The target is D,D-heptose 1,7-bisphosphate phosphatase from Bacteroidota. The site is a surface formed by helical segments and neighbouring loops, and a 66-residue minibinder meets it with two helices.

Target sequence: MHSTYDKSWTLFLDRDGVINVKRENDYVKNWEEFHFIPGVLQALPKLSAIFGKIILVTNQQGIGKGVYSEKNLELIHEKMITNVTEAGGRIDKIYYCPALAKENPVCRKPNTGMAYQAKVDFPQIDFHKSVMVGDSVSDMQFGEKLGMDLVFVAQNPFSLPSDLKVCITVESLVDWVDSL

Starting binder sequence: MKKKSKEEIQKELFKKAEKKLKDFLEEYEQVKQNGGSKGNSEKMLKVIFEDFIKDIANLIRKALKQ

Structure prediction before any mutation:
């Protein structure tokens, strides 16, 4: 595990279960259903002071299922960014994959399409100087494929395959930020 | 401290490079078949290829420092 990060490093963040409270067996479909995890708005300014780019990467198959629209998601993200900015934090770009999981689209984690799109948009991104923070096996596989440092957000660290090595397991993004 | 032989270093390099090639081919093919707009797909394929070449160069550089 790297002991220090700086502006040459890129932070990749999952949204559900990292930024906002995850809806089990459902989706965040509108702003009223979006709730920041306690402390995240205060943690993001600290991360913004450390990392050169902060990129959000989120699987959103609810759009492909017809449960909510891209316009609904974009409105959620607009309000999320307003709150993050007002708290003094920064998210430089948001990528989402609207397609159904069963289609195995290039954009859907653990596939790496969103990361490569980010590198197209921000050519200085170096995946070997990047961190992936996520709460699922697919997040950790996404980061592992690209050689990122892996931060697993989970109550139970044994939920990962044994051959998938993470740098650290924490209960929340806030707990990871406090450890930096 | 025991140094690896040149043969061991080369074998490890080729094994790591083969894995990088396999991953590259999978990612490249997925973008080619399932990528977004045609212009964006070409940019993404270029970046995937450049990243692969960088990774191979880094593997070679590391092996040469033995």
């Amino acid at each position: 595990m790297h002991s220090t990060y700086d502006k040459s490093w890129t932070l990749f963040l999952d949204r559900d279960g990292v930024i906002n409270v995850k809806r089990e067996n459902d989706y965040v479909k509108n702003w009223e259903e979006f709730h920041f995890i306690p402390g995240v708005l205060q943690a993001l300014p600290k991360l913004s002071a450390i990392f050169g780019k902060i990129i959000l990467v989120t699987n959103q198959q609810g759009i492909g299922k017809g449960v909510y629209s891209e316009k609904n998601l974009e409105l959620i993200h607009e309000k999320m960014i307003t709150n993050v900015t007002e708290a003094g934090g920064r998210i430089d770009k948001i990528y989402y994959c609207p397609a159904l999981a069963k289609e195995n689209p290039v954009c859907r984690k653990p596939n790496t399409g969103m990361a490569y799109q980010a590198k197209v948009d921000f050519p200085q991104i170096d995946f070997h100087k990047s961190v992936m923070v996520g709460d699922s096996v697919s997040d950790m596989q996404f980061g592992e494929k690209l050689g990122m440092d892996l931060v697993f957000v989970a109550q139970n660290p044994f939920s990962l395959p044994s051959d998938l090595k993470v740098c650290i397991t924490v209960e929340s993004l806030v707990d990871w930020v406090d450890s930096l | 401290m025991k140094k690896k032989s040149k043969e061991e270093i080369q074998k490890e390099l080729f094994k790591k490079a083969e894995k990088k090639l396999k991953d590259f081919l999978e990612e490249y093919e997925q973008v080619k078949q399932n990528g977004g707009s045609k212009g964006n797909s070409e940019k993404m394929l270029k970046v995937i290829f450049e990243d692969f070449i960088k990774d191979i160069a880094n593997l070679i550089r590391k092996a040469l420092k033995q």

All structures and binding effects here are computed predictions, so experiments could show something different.

At the start, binder helix 2 supplies most of the interface. Its M44, V47, I48 and D51 gather around target Y116, while its N40, K43, K54 and D55 reach target Q117, V120, D126 and H128, respectively. On helix 1, E27 meets target T112 and Y116, and Q30 rests against target V106. Each variant is made by mutating the best binder so far, called the template.

## Variant 1: position 44

On a first look, M to H at position 44 seems to hurt predicted binding badly. In the template, this helix 2 methionine lies against target Y116 and Q117. With histidine, the binder cannot be placed reliably. A rigid, polar ring may fit poorly where a flexible, nonpolar chain sits.

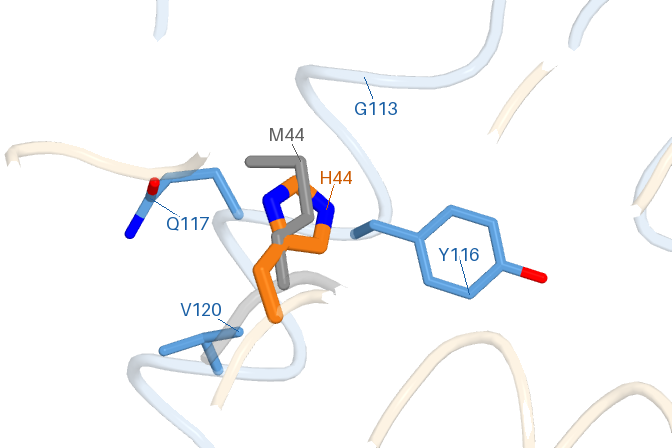
M to H at position 44, with the old side chain in gray, the new one in orange, and target G113, Y116, Q117 and V120 in blue. Throughout, dashed lines are the polar contacts of just the one model drawn; only those that persist from model to model count as bonds in the text.

## Variant 2: positions 44 and 54

If M to L at position 44 and K to R at position 54 are made, the binder is expected to bind worse. Leucine keeps the nonpolar character beside target Y116, and arginine keeps the positive charge that pairs with target D126. Even so, no dependable bound structure emerges. Shape may matter as well as chemistry, though either mutation could be responsible.

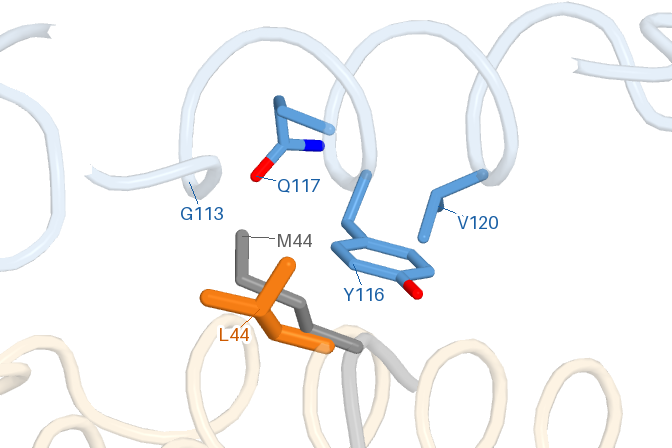
M to L at position 44, near target G113, Y116, Q117 and V120.

## Variant 3: positions 31 and 51

For V to L at position 31 with D to I at position 51, predicted binding is lower. Binder V31 only grazes target V106, whereas D51 hydrogen-bonds to target Y116 and forms a salt bridge with K119. Isoleucine can make neither polar interaction, but the new placement is uncertain and neither mutation is tested alone.

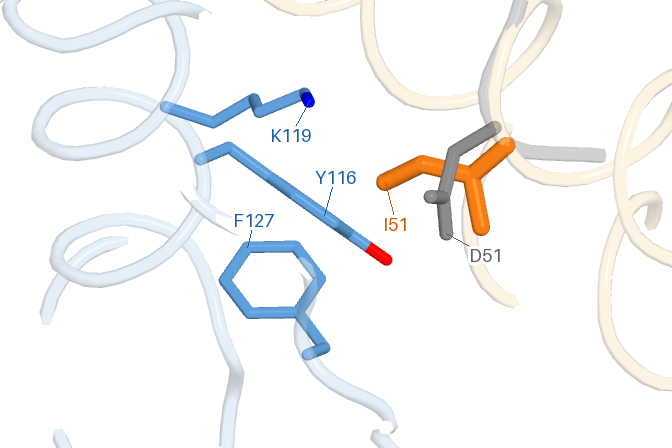
D to I at position 51, beside target Y116, K119 and F127.

## Variant 4: position 27

With E to H at position 27 introduced, the modelled affinity falls. The helix 1 glutamate hydrogen-bonds to target T112 and leans on Y116. Histidine may not reproduce the hydrogen bonding of a carboxylate, although the complex is too uncertain to show what it does instead.

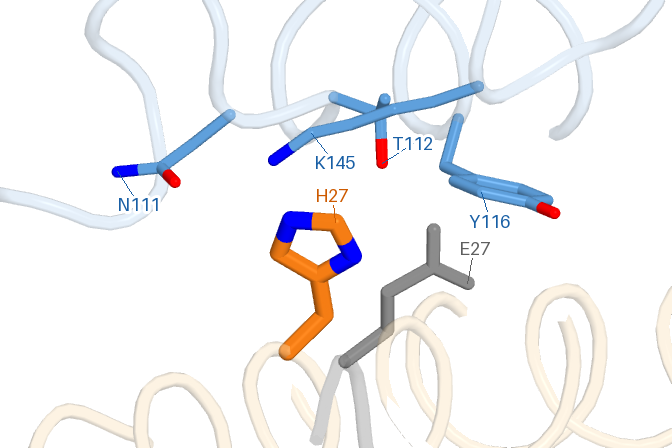
E to H at position 27, among target N111, T112, Y116 and K145.

## Variant 5: positions 23 and 30

The variant with D to Y at position 23 and Q to L at position 30, set against the template, is a stronger predicted binder. Where D23 has no lasting contact, tyrosine hydrogen-bonds to target E144 and lies against E144 and K145. Leucine keeps the contact with target V106 and adds N111, and binder K19 gains a salt bridge to E144.

Helix 1 thus appears better anchored, with a ring reaching new surface and a nonpolar chain facing a valine. The two effects cannot be separated, and both mutations enter the template.

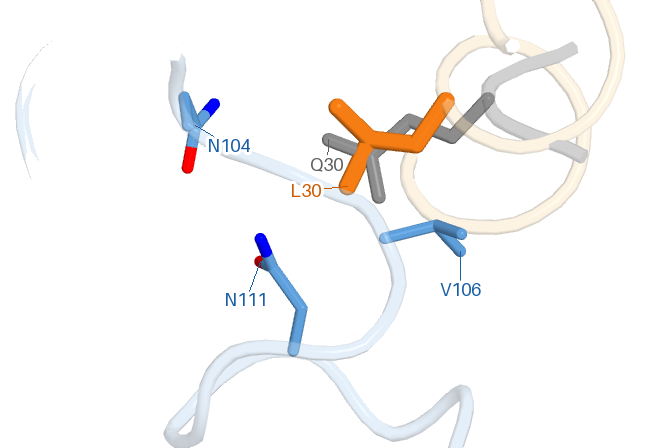
Q to L at position 30, near target N104, V106 and N111.

## Variant 6: positions 23 and 34

At a glance, Y to L at position 23 with N to D at position 34 seems neutral for predicted binding. Leucine retains target K145 but loses E144, while aspartate sits more firmly against target V106 than asparagine does. Binder K19 loses its salt bridge, and E27 its bond to the backbone of target T112. Gains and losses may offset each other, and the template stays.

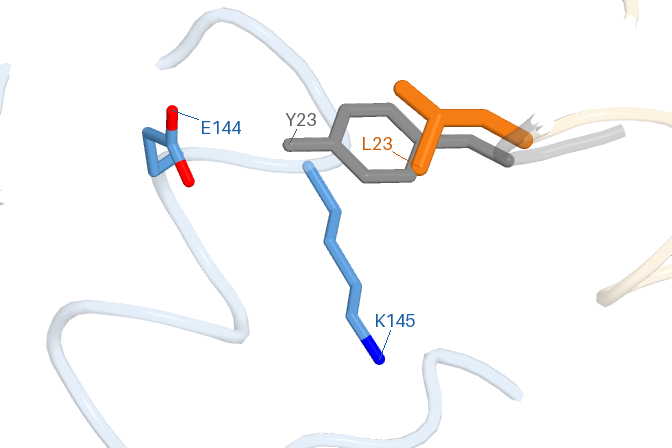
Y to L at position 23, beside target E144 and K145.

## Variant 7: position 34

If N to S at position 34 is made, the binder is predicted to bind better. Both side chains merely brush target V106, so the local contacts do not explain the gain. Elsewhere, binder M44 trades target Q117 for G113, which may reflect a small change in how the helices settle. S34 is carried forward.

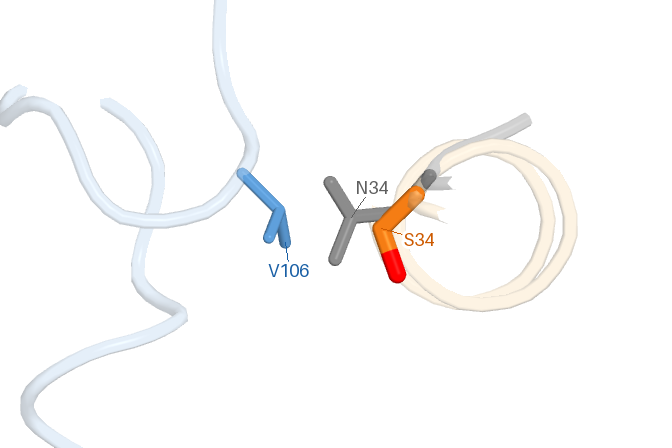
N to S at position 34, next to target V106.

## Variant 8: positions 43 and 55

For K to A at position 43 with D to S at position 55, computed binding is much lower. Alanine scarcely reaches target V120, against which the long lysine chain rests. Serine preserves the hydrogen bond to target H128, but binder D51 loses its salt bridge with K119. A new salt bridge from binder E27 to target K145 evidently does not compensate.

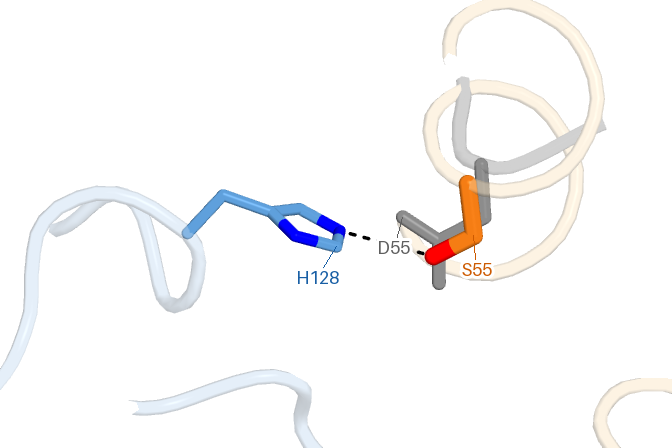
D to S at position 55, next to target H128.

## Variant 9: positions 20 and 47

With K to T at position 20 and V to A at position 47 introduced, predicted affinity falls sharply. Valine sits against target Y116 and K119, whereas alanine only skims Y116 and V120. Threonine also gives up the lysine's faint contacts with target H128, K145 and G147. Looser central packing is a plausible cause, but position 20 may contribute too.

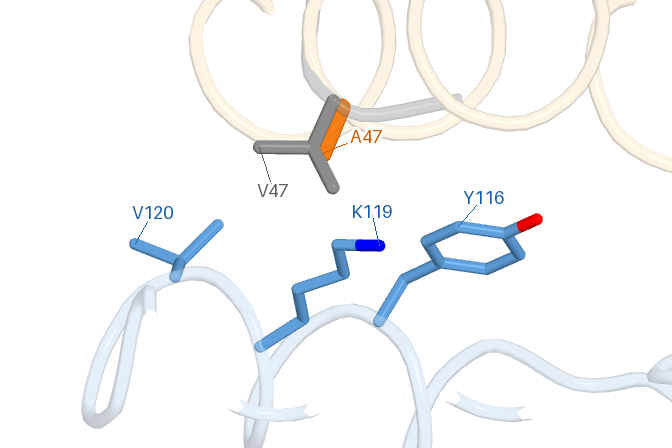
V to A at position 47, facing target Y116, K119 and V120.

## Variant 10: position 20

The variant with K to H at position 20 is modelled as a far weaker binder than the template. Lysine lightly touches target H128, K145 and G147, and histidine holds no stable contact. So small a change in contacts does not explain the drop. The lysine's length or charge may matter.

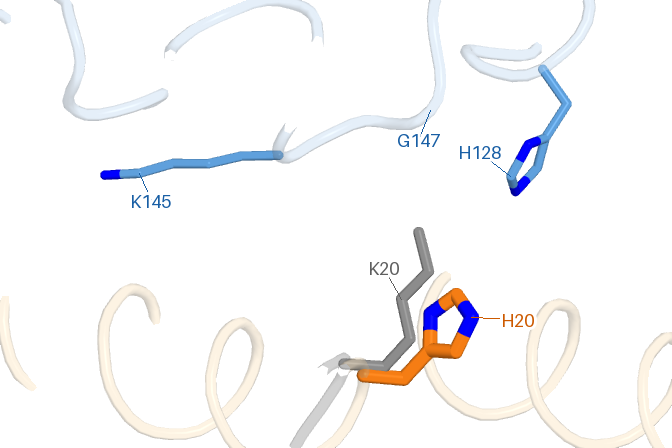
K to H at position 20, near target H128, K145 and G147.

## Variant 11: positions 27 and 51

On a quick pass, E to D at position 27 with D to M at position 51 seems to hurt predicted binding severely. D27 still hydrogen-bonds to target T112 and gains Y116, but loses N111 and the T112 backbone. M51 lies against target F127, H128 and L146, giving up the aspartate's links to Y116 and K119. From this pair alone, either change could be the cause.

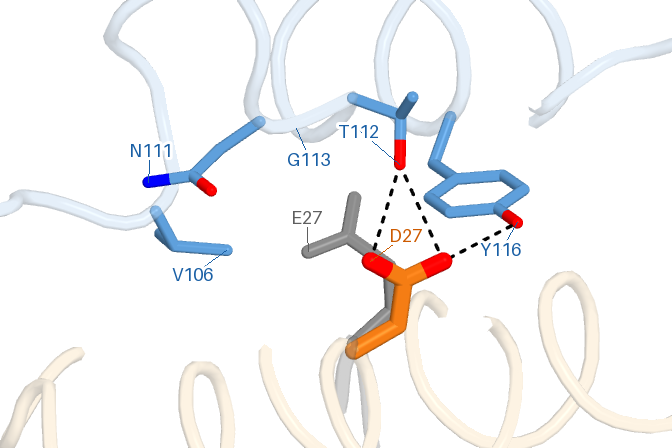
E to D at position 27, among target V106, N111, T112, G113 and Y116.

## Variant 12: positions 27 and 58

If E to D at position 27 is combined with N to R at position 58, the binder is expected to bind better. The shorter acid retains only a hydrogen bond to target T112. Arginine extends the helix 2 interface by reaching target H128, where asparagine has no persistent contact.

Both mutations join the template, with neither credited alone. Since D27 is acceptable here, M51 becomes the likelier problem in variant 11.

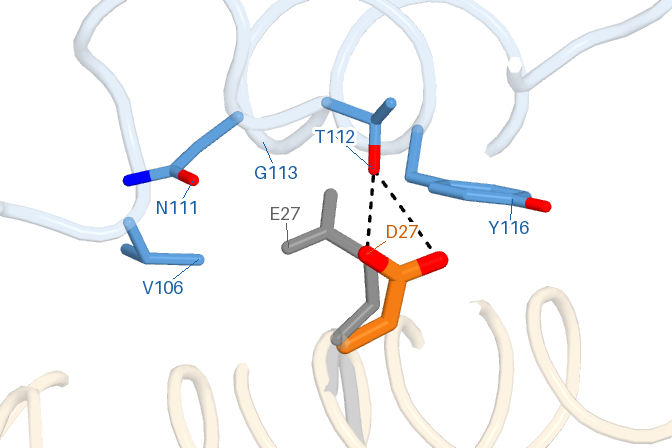
E to D at position 27, with target N111, T112 and Y116 among the residues shown.

## Variant 13: position 51

For D to F at position 51, predicted binding is steady. Phenylalanine loses the hydrogen bond to target Y116 and the salt bridge to K119, but nestles among Y116, F127, H128 and L146. Binder D27 gains contact with Y116 as M44 loses it. Aromatic packing may repay the lost polar bonds, and unlike M51, the ring stays against Y116. The template keeps D51.

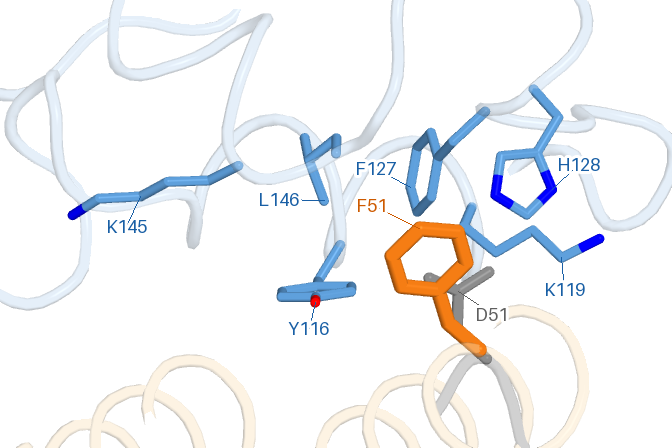
D to F at position 51, among target Y116, K119, F127, H128 and L146.

## Variant 14: position 23

With Y to K at position 23 introduced, computed affinity falls. Lysine hydrogen-bonds to target Y116 instead of E144 and remains against K145, while binder M44 loses Y116. A positive charge beside K145 may be unfavorable, which would fit the tolerance of uncharged leucine in variant 6.

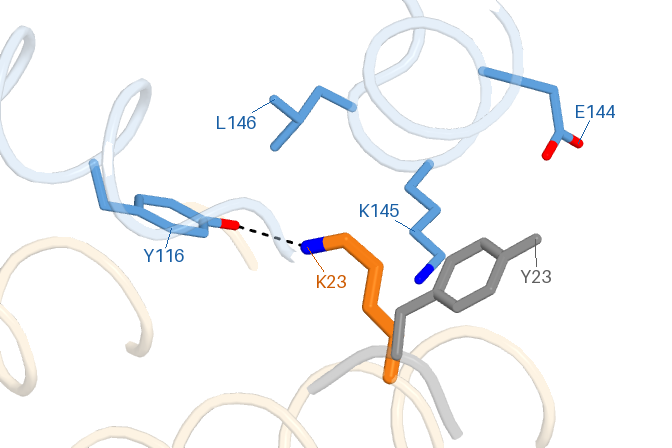
Y to K at position 23, near target Y116, E144, K145 and L146.

## Variant 15: positions 36 and 55

The variant with G to N at position 36 and D to S at position 55 is a weaker predicted binder than the template. Position 36 lies in a loop and makes no lasting target contact either way. Serine still bonds to target H128, but binder M44 loses target Y116 and, as in variant 8, D51 loses its bridge to K119. D55 may help seat helix 2, though replacing a loop glycine could carry its own cost.

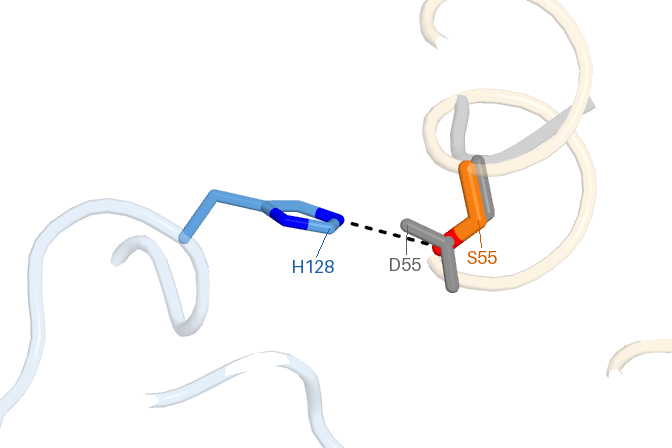
D to S at position 55, beside target H128.

## Variant 16: positions 43 and 51

At first sight, K to A at position 43 with D to N at position 51 seems to hurt modelled binding greatly. Alanine still contacts target V120 this time. Asparagine stays against target Y116 and F127 but loses the aspartate's hydrogen bond and salt bridge, without the broader packing of phenylalanine. That may explain the drop, although A43 also appears in the much weaker variant 8.

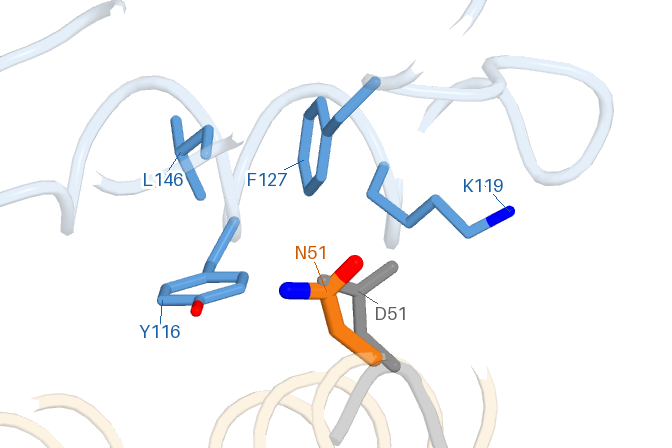
D to N at position 51, near target Y116, K119, F127 and L146.

## Variant 17: positions 43 and 47

If K to Y at position 43 and V to E at position 47 are made, the binder is predicted to bind far worse. Tyrosine maintains contact with target V120, while glutamate keeps Y116 and K119 but loses V120. Binder M44 shifts from target G113 to Q117. Placing a charge within this nonpolar packing is probably costly, though the tyrosine may share the blame.

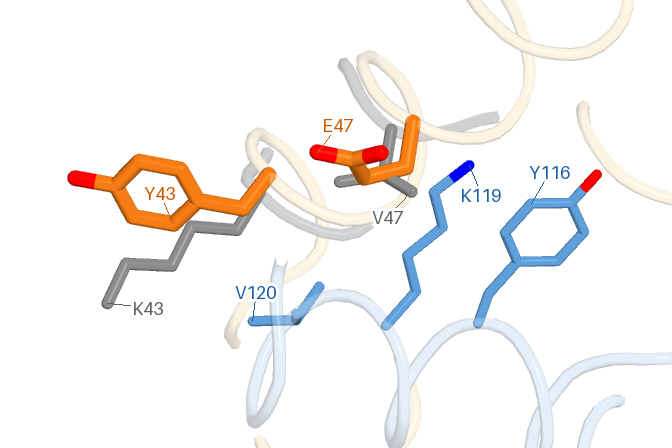
V to E at position 47 and K to Y at position 43, facing target Y116, K119 and V120.

## Variant 18: positions 30 and 54

For L to I at position 30 with K to Y at position 54, predicted binding is much lower. Isoleucine, which branches closer to the backbone, keeps target V106 but loses N111. Tyrosine removes a positive charge near target K119, hydrogen-bonds to D126 and touches H128. These apparent gains may be outweighed by the change at position 30 or the lost salt bridge between binder D51 and target K119.

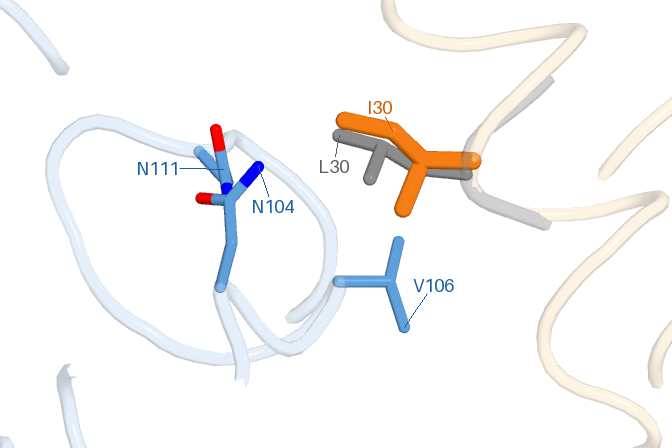
L to I at position 30, near target N104, V106 and N111.

## The resulting design

The best design is variant 12, which is predicted to bind far better than the start. It carries D to Y at position 23, E to D at position 27, Q to L at position 30, N to S at position 34 and N to R at position 58.

Final binder sequence: MKKKSKEEIQKELFKKAEKKLKYFLEDYELVKQSGGSKGNSEKMLKVIFEDFIKDIARLIRKALKQ

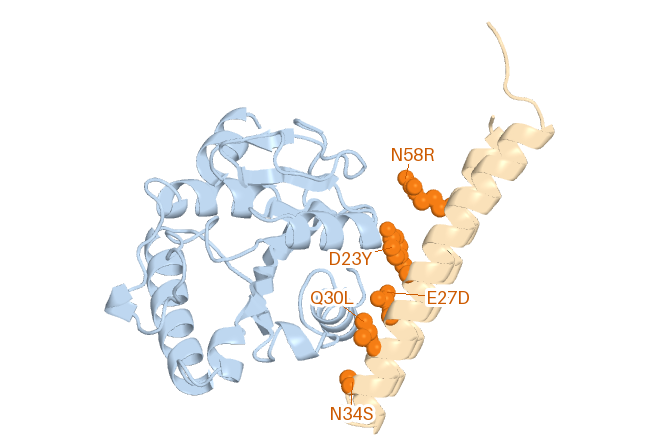
The whole final complex, with the target in pale blue, the binder in pale orange and side chains that differ from the start as orange spheres.

On helix 2, the predictions favor nonpolar packing around target Y116, supplied by binder M44, V47 and the untested I48. Position 51 accepts either aspartate, bonding to target Y116 and K119, or phenylalanine with broad aromatic contact. Around this center, the favored design has K43 against target V120, and D55 and R58 at target H128.

On helix 1, they favor lysine at position 20, a bulky uncharged residue at 23 beside target K145, an acid at 27 for target T112, leucine at 30 against target V106 and N111, and serine at 34. Among the gains, only the serine is isolated by a single mutation.

The clearest choices to avoid are histidine at positions 20, 27 and 44, and lysine at 23. With less certainty, because the evidence comes from paired mutations, the predictions also disfavor shrinking or charging V47, shortening K43, placing serine at 55, and using isoleucine, methionine or asparagine at 51.